A methionine at the start of an exposed strand offered a hydrophobic foothold on HypA, a hydrogenase maturation factor from Coriobacteriales. A 79-residue minibinder was modelled against this site.

Target sequence: MHELGIVYHIIRDVENVARANGVCHVSSVTLLLGEVSGVVPDLLLDAWRWAADKKSITQGAELIVEPVEAVTHCEACGRDYATVEHGKTCPHCGSGETYLLQGQEVMIKQIETPDEDPAGAAPDGPSDAPDAVDAANPLHIA

Starting binder sequence: MSDVQKSLKEVKKLKKELKEIIKKAKGKKKNMAKMLLKEMDKLEAELKEFIKAEEAGGDKRQLIVVLQPYMNMIKKLQQ

This is the structural model for those sequences.
């Protein structure tokens, strides 16, 4: 099943992000899902519930699907338009010289974890360069 | 600095990179960079709201933003 394979990929990526951040449990995963990705949201959510509950790190975690509108750019007239209604033909000028700007996303936006220590007082200020240390997981997050 | 504050700092850095791309690029690269900049603006606003809620003593949950896909897209636009 297409959606189940996607869910296993998502869970693997969540495990990698969590490991890199010292996290042992997540409460939610937010996924950016493009309108023209070919992924069926209801099937994805069903597969998520089944697969995620088999892993301790994602057990009980909610998958939040954030839809991304599919948008196409017309090179002939320079205007953008909604892909789903019009496809590859610009509704403004009739040109087929178009390309997709967004709408194929299948990517993790963020994860949420249970409470952390309440030492959330303002820090001394942002440090410059070595934020990459916090982004050393396979997803290279900041 | 909290994970969210680190993410906000990185988003601001990515926005600067995207603005430089927009100045120099033409055509598809420029339009892709503009779209990504809109996404970074939206994410920045969301992170600022989350920090504000944390400071008000609200939700204690931890948020980890995944930026690597955006970093990869930006690197491709810089080539």
């Amino acid at each position: 099943m297409h959606e189940l394979g996607i869910v296993y990929h998502i869970i693997r990526d969540v495990e990698n992000v969590a490991r890199a951040n010292g996290v042992c449990h997540v409460s939610s995963v937010t996924l950016l899902l493009g309108e023209v990705s070919g992924v069926v949201p209801d099937l994805l959510l069903d597969a998520w519930r089944w697969a995620a509950d088999k892993k301790s790190i994602t057990q009980g975690a909610e998958l939040i699907v954030e839809p991304v509108e599919a948008v196409t750019h017309c090179e002939a007239c320079g205007r953008d338009y909604a892909t789903v209604e019009h496809g590859k033909t610009c509704p403004h000028c009739g040109s087929g010289e178009t390309y997709l700007l967004q709408g194929q996303e299948v990517m993790i936006k963020q994860i949420e974890t249970p409470d952390e220590d309440p030492a959330g007082a303002a820090p001394d200020g942002p440090s410059d360069a070595p934020d990459a240390v916090d982004a050393a997981n396979p997803l290279h997050i900041a | 600095m909290s994970d969210v504050q680190k993410s906000l700092k990185e988003v601001k850095k990515l926005k600067k990179e995207l603005k430089e791309i927009i100045k120099k690029a033409k055509g598809k690269k420029k339009n892709m960079a503009k779209m990504l900049l809109k996404e970074m603006d939206k994410l920045e606003a969301e992170l600022k709201e989350f920090i504000k809620a944390e400071e008000a003593g609200g939700d204690k949950r931890q948020l980890i933003v995944v930026l690597q896909p955006y970093m990869n897209m930006i690197k491709k636009l810089q080539q």

The binder's third helix covered that methionine, the target's Met107, while its short strand paired with the target's backbone from Lys109 to Thr113. Its second helix lay along the target's Tyr99, Leu101 and Gln102. All structures and outcomes were computed rather than measured, with each change's effect inferred from a modelled interface. Each variant was compared with the parent sequence, the best design up to that point.

The first variant was D3F+Q5Y+K60R. The binder's Asp3 and Gln5 had no consistent contacts, and its Lys60 rested against the target's Asp115. Predicted binding was essentially unchanged, so the parent stayed. Arg60 kept that contact, as suits a similar long, positive side chain, and Phe3 reached the target's Asn21 without evident benefit.

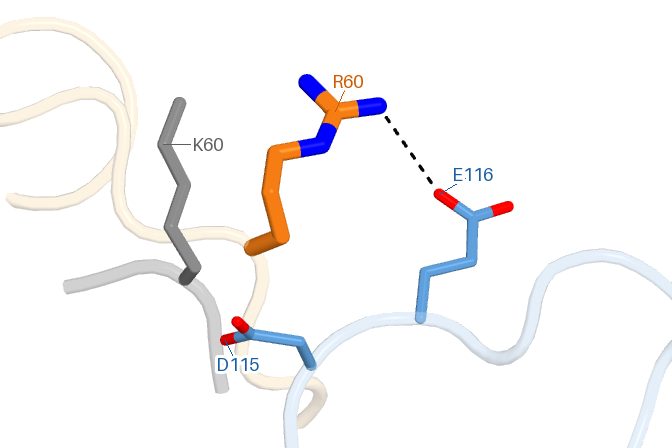
K60R near the target's Asp115 and Glu116, with the old side chain gray, the new one orange and target residues blue. Each close-up shows one of several predicted models, with close polar atoms joined by dashes; a bond that most other predictions lack is treated as absent in the text.

K28M+L67H+P69F altered the binder's Lys28, which lay against the target's Tyr99, the non-contacting Leu67, and Pro69, which touched the target's Met107. A large predicted loss followed. The binder could not be placed reliably, leaving no contacts to interpret. Replacing a compact proline with a bulky ring may have disturbed the start of the third helix.

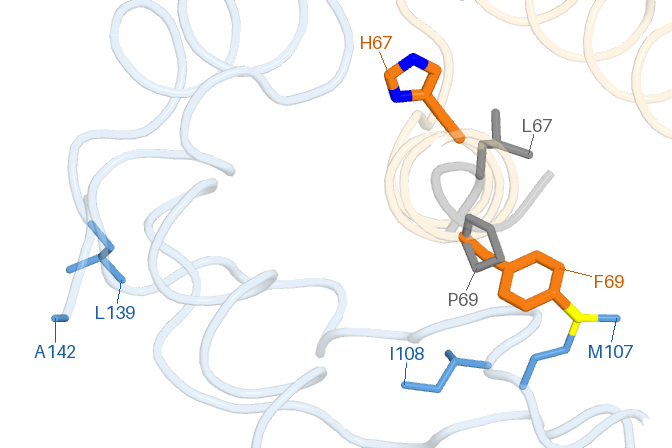
P69F and L67H with the target's Met107 and Ile108.

In K9L+I64F+Q68F, only the binder's Ile64 had been engaged, touching the target's Asn21 and Ile111 and pairing with the latter's backbone. The result was a predicted loss. Phe64 kept these contacts and added the target's Val23 and Thr113, Phe68 met its Asp13, and the binder shifted. A β-branched isoleucine may suit this strand better than a larger ring.

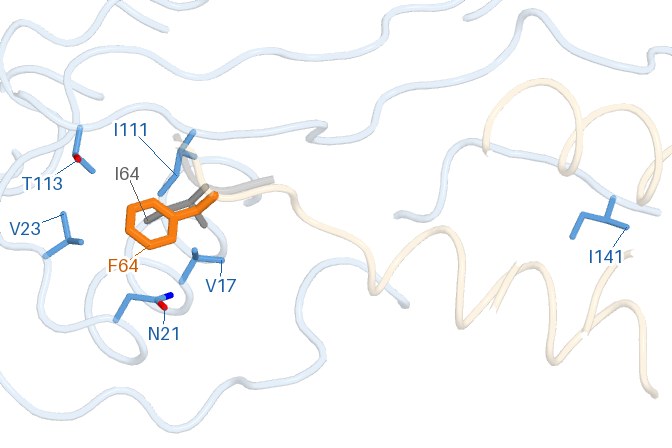
I64F among the target's Asn21, Val23, Ile111 and Thr113.

K28H+K42R+R61M+Q68A replaced the binder's Lys28, beside the target's Tyr99, and Arg61, salt-bridged to its Glu112, along with two residues lacking contacts. This too gave a predicted loss. In a shifted pose, His28 still met Tyr99 and Met61 lay along the target's Glu112 to Pro114. Being neutral, methionine could not keep the salt bridge, which may have contributed.

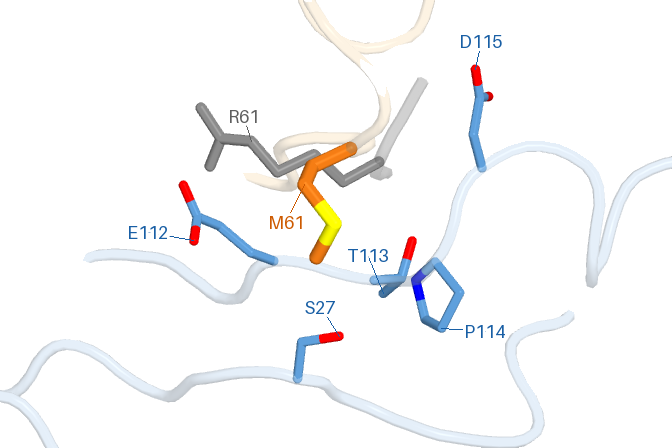
R61M beside the target's Glu112, Thr113 and Pro114.

Next came M35Y+E39K+K60F+Q62M. The binder's Met35 had touched the target's Leu101 and Gln102, Glu39 had grazed Gln102, Lys60 had met Asp115, and Gln62 had hydrogen-bonded to Thr113. The predicted loss was large, and no dependable pose emerged. Changing the second helix and the strand region together may have unsettled both patches.

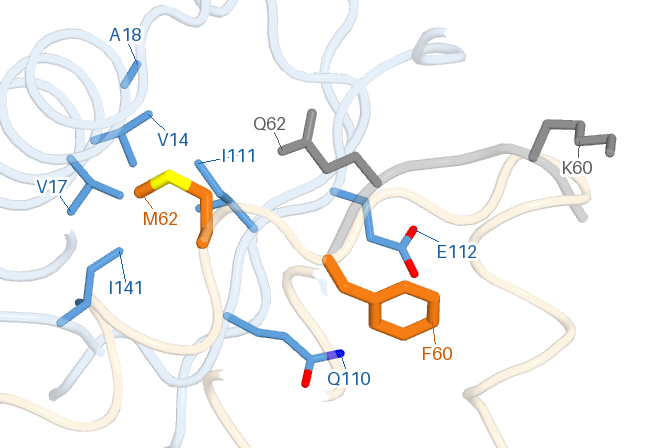
Q62M and K60F laid onto the parent's pose, with the target's Gln110, Ile111 and Glu112.

M1Q+K28F+L43E changed the binder's free Met1, its Lys28 against the target's Tyr99, and its Leu43, which brushed the target's Lys109. It brought a predicted loss. Phe28 stayed against Tyr99 and Glu43 formed a salt bridge with Lys109, but the binder moved. These seemingly favorable contacts did not explain the result.

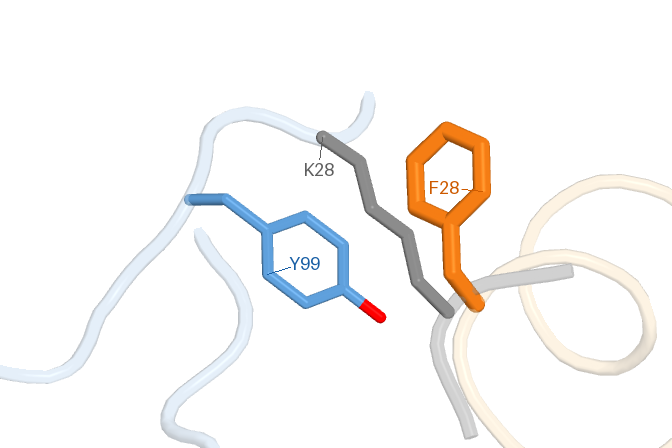
K28F beside the target's Tyr99.

In K6R+L63R+Y70W, the binder's Lys6 had no partner, Leu63 lay over the target's Gln110 and Glu112, and Tyr70 touched its Met107. The variant gave a predicted gain and became the parent sequence. As the pose adjusted, Arg63 took over from Arg61 in the salt bridge to Glu112, and Trp70 covered the target's Leu32 as well as Met107. A positive charge facing an acid and a broader ring on a hydrophobic patch both plausibly helped, though neither was tested alone.

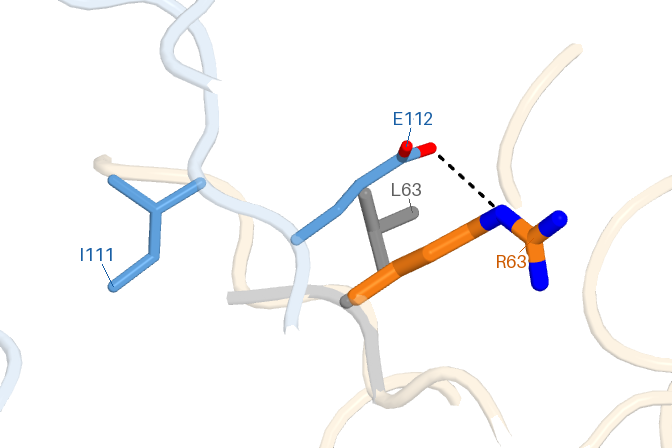
L63R near the target's Ile111 and Glu112, with the old binder laid onto the new pose.

G27K+K28A+R63E replaced the binder's Gly27 and Lys28, both at the target's Tyr99, and the Arg63 that paired with its Glu112. A large predicted loss resulted, with no trustworthy placement. Glu63 would have faced another acid, making repulsion a likely contributor, though losing the loop glycine could also have mattered.

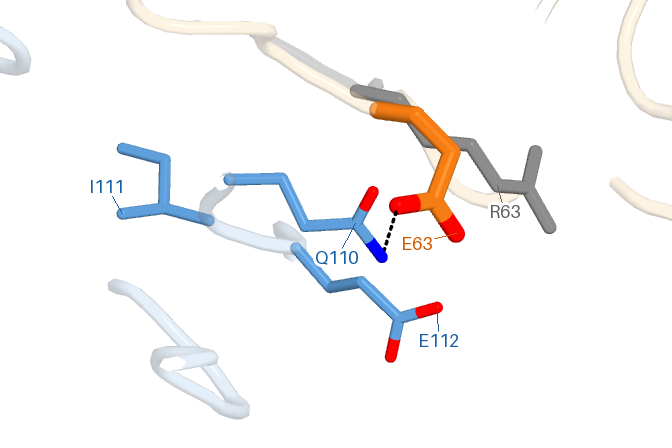
R63E with the target's Gln110, Ile111 and Glu112.

N31D+D59E+K60P+R61L changed the binder's Asn31, hydrogen-bonded to the target's His73 and Tyr99, and three residues around its Asp115: Asp59 sat close, Lys60 made a backbone hydrogen bond, and Arg61 touched both it and Pro114. The outcome was a large predicted loss. Asp31 kept its bonds and Pro60 bonded to Asp115's backbone, but Leu61 made only glancing contacts and the binder shifted. Removing two positive charges beside an acidic stretch was a plausible cause.

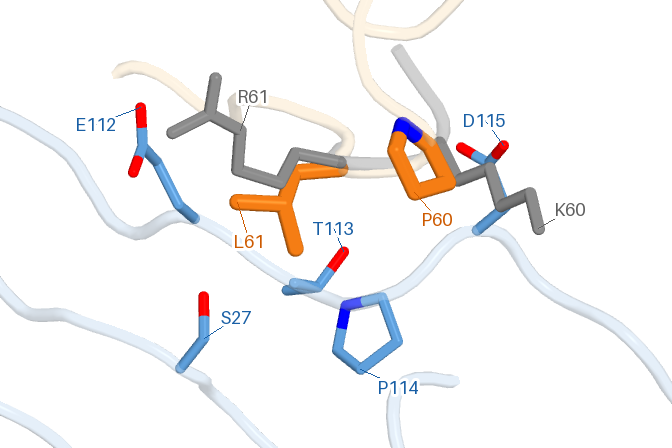
K60P and R61L along the target's Glu112 to Asp115, with the old binder laid onto the new pose.

Before M35I+F50T+V66N+W70V, the binder's Met35 skimmed the target's Leu101 and Gln102, and Phe50 met Gln110. Its Val66 sat against the target's Val17, Ile108 and Lys109, and Trp70 covered Leu32 and Met107. The changes produced a large predicted loss. Thr50 and Val70 lost touch with the target in a shifted pose, while Asn66 kept the strand pairing and added a hydrogen bond to Ile108's backbone. That bond probably could not repay the lost hydrophobic cover.

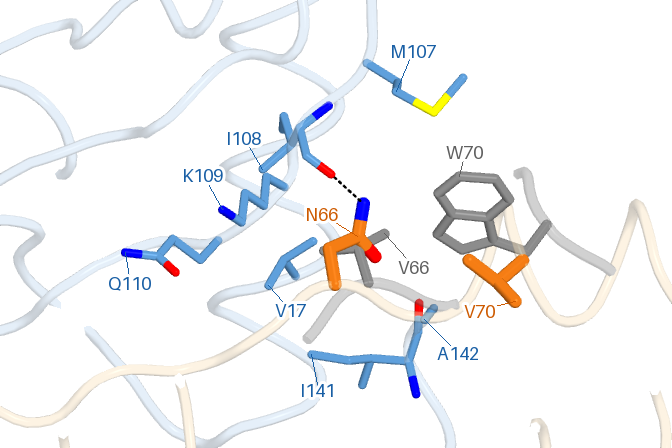
V66N and W70V near the target's Val17, Met107, Ile108 and Lys109.

V4A+E39Q+E54R+D59V altered three binder residues then without consistent contacts, plus Asp59, which sat near the like charge of the target's Asp115. A predicted gain made this the new parent sequence. Gln39 hydrogen-bonded to the target's Gln102, Arg54 formed a salt bridge with Asp115, and Val59 merely grazed it. Removing three acids and adding a base probably suited this acidic surface, although no change could be credited individually.

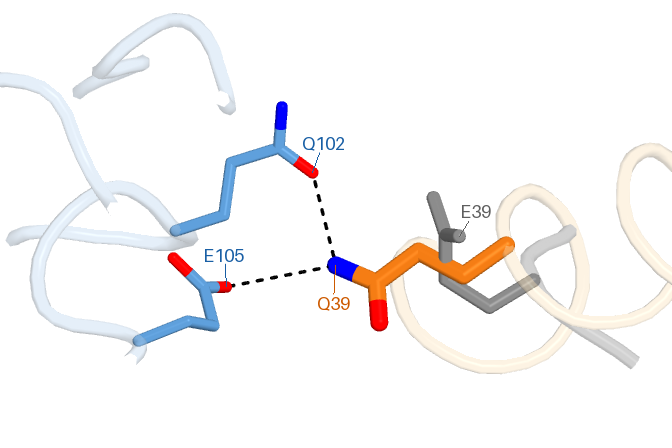
E39Q near the target's Gln102 and Glu105.

Q62R+R63I+I64L rewrote the binder's strand, where Gln62 bonded to the target's Thr113 and Asp115, Arg63 paired with Glu112, and Ile64 met Asn21 and Ile111. There was no clear predicted gain or loss, and the parent was kept. The strand slid by one residue, so that Arg62 took the Glu112 salt bridge and Ile63 took Ile64's old place. The same chemistry reached the same target sites, which likely explains the tie.

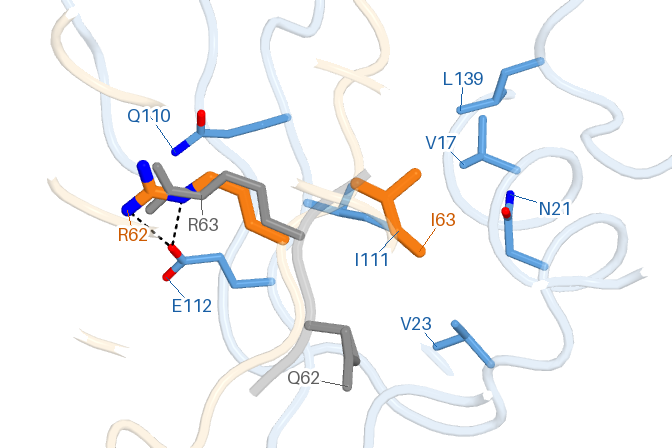
R63I and Q62R near the target's Asn21, Ile111 and Glu112, with the old binder laid onto the new pose.

K28D+E46A+R54T+W70F changed the binder's Lys28, at the target's Tyr99, and Trp70, over Leu32 and Met107. It also replaced Glu46, salt-bridged to the target's Lys109 though near its Glu66, and Arg54, salt-bridged to Asp115. The predicted loss was large, and the binder's position became uncertain. Giving up both charge pairs while shrinking the ring probably removed too much support.

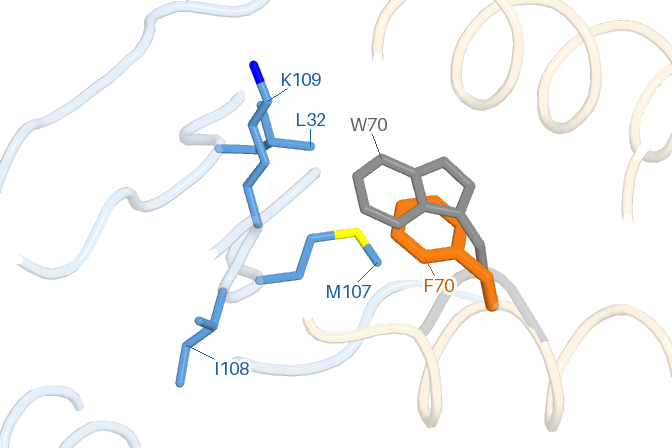
W70F with the target's Leu32 and Met107.

In M32W+R54H+I64F+P69I, the binder's Met32 had touched the target's Leu101, Arg54 had paired with Asp115, Ile64 had met Asn21 and Ile111, and Pro69 had lain against Met107. The variant showed a predicted loss. Trp32 added contacts with the target's Tyr99 and Leu100, and Phe64 and Ile69 also reached further, but the binder shifted and His54 only brushed Asp115. The extra bulk apparently did not offset the missing salt bridge and altered fit.

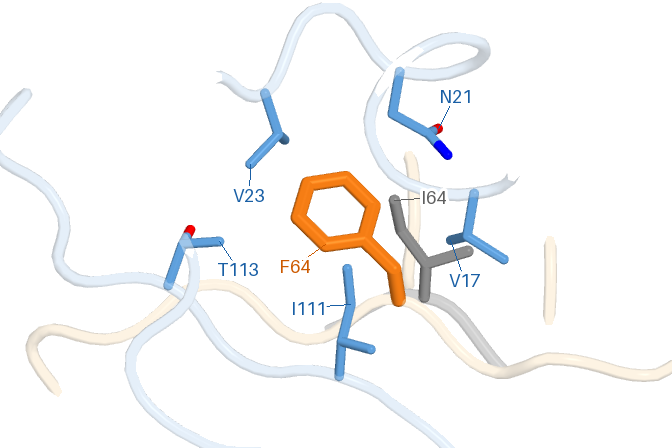
I64F among the target's Asn21, Val23, Ile111 and Thr113, with the old binder laid onto the new pose.

K28M+M35N+V59E+V65T replaced the binder's Lys28, at the target's Tyr99, and Met35, against Val71, Leu101 and Gln102. Its Val59 and Val65 had made only light contacts. Predicted binding held level, so the parent remained. Met28 still lay against Tyr99, suggesting that the charge there was dispensable, and Asn35 hydrogen-bonded to Gln102 and Leu101's backbone, perhaps compensating for its smaller surface. Glu59 made no lasting contact, which may be why an acid was tolerated.

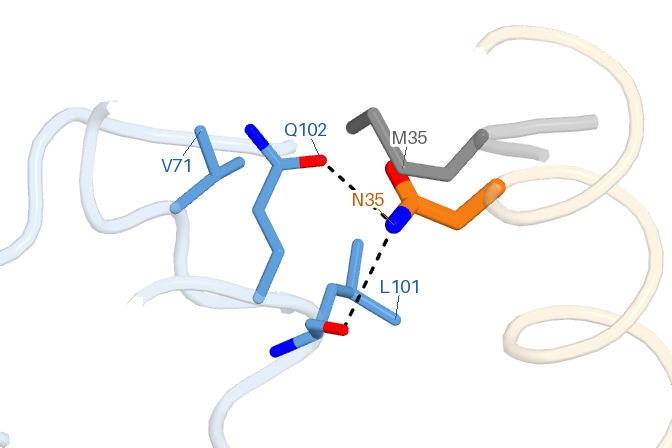
M35N with the target's Val71, Leu101 and Gln102.

N31F+L43M+E46W+P69V changed the binder's Asn31, bonded to the target's His73 and Tyr99, its Leu43 and Glu46, both at Lys109, and its Pro69, at Met107. A large predicted loss ensued, without a credible pose. The rings at 31 and 46 could not reproduce the original hydrogen bonds and salt bridge, and may have crowded the interface.

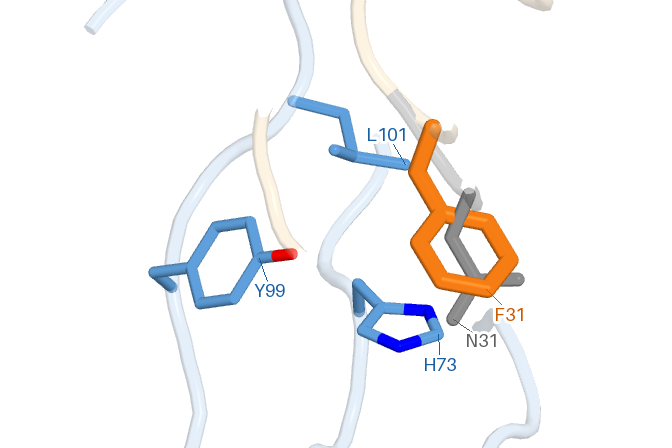
N31F near the target's His73, Tyr99 and Leu101.

The best design overall therefore combined K6R+L63R+Y70W with V4A+E39Q+E54R+D59V. It showed a predicted gain over the start and a confidently modelled interface.

Final binder sequence: MSDAQRSLKEVKKLKKELKEIIKKAKGKKKNMAKMLLKQMDKLEAELKEFIKAREAGGVKRQRIVVLQPWMNMIKKLQQ

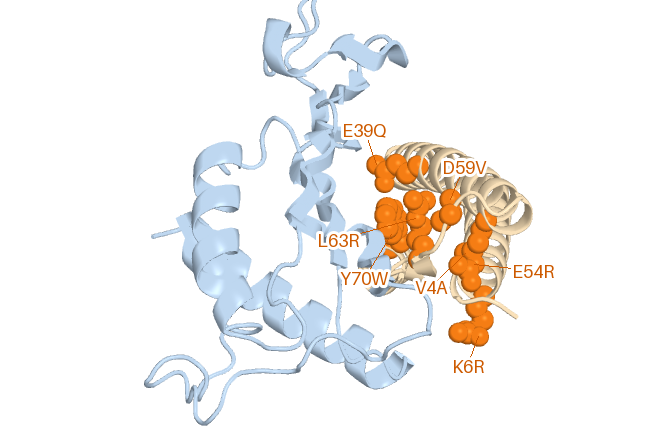
The final complex, with the target pale blue, the binder pale orange and side chains that differ from the start as orange spheres.

The predictions favored a binder strand paired with the target's Lys109 to Thr113, with compact hydrophobic residues, Ile64 and Val66, facing its Ile111, Val17 and Ile108. Over the target's Met107 and Leu32, they favored the binder's broad Trp70, supported by Pro69 and Met73. Charges were best matched locally, with binder arginines at 61 and 63 for the target's Glu112, an arginine at 54 for Asp115 and a glutamate at 46 for Lys109. Along the second helix, the binder's Asn31 and Gln39 supplied hydrogen bonds and Met32 covered the target's Leu101, while positions 28 and 35 allowed some variety.

Because changes always came in groups, the warnings were inferences. The predictions disfavored variants with an acid facing the target's Glu112, a ring at binder positions 31, 46 or 64, a smaller residue in place of Trp70, or a replacement for Pro69. Extra contacts alone did not ensure a predicted gain.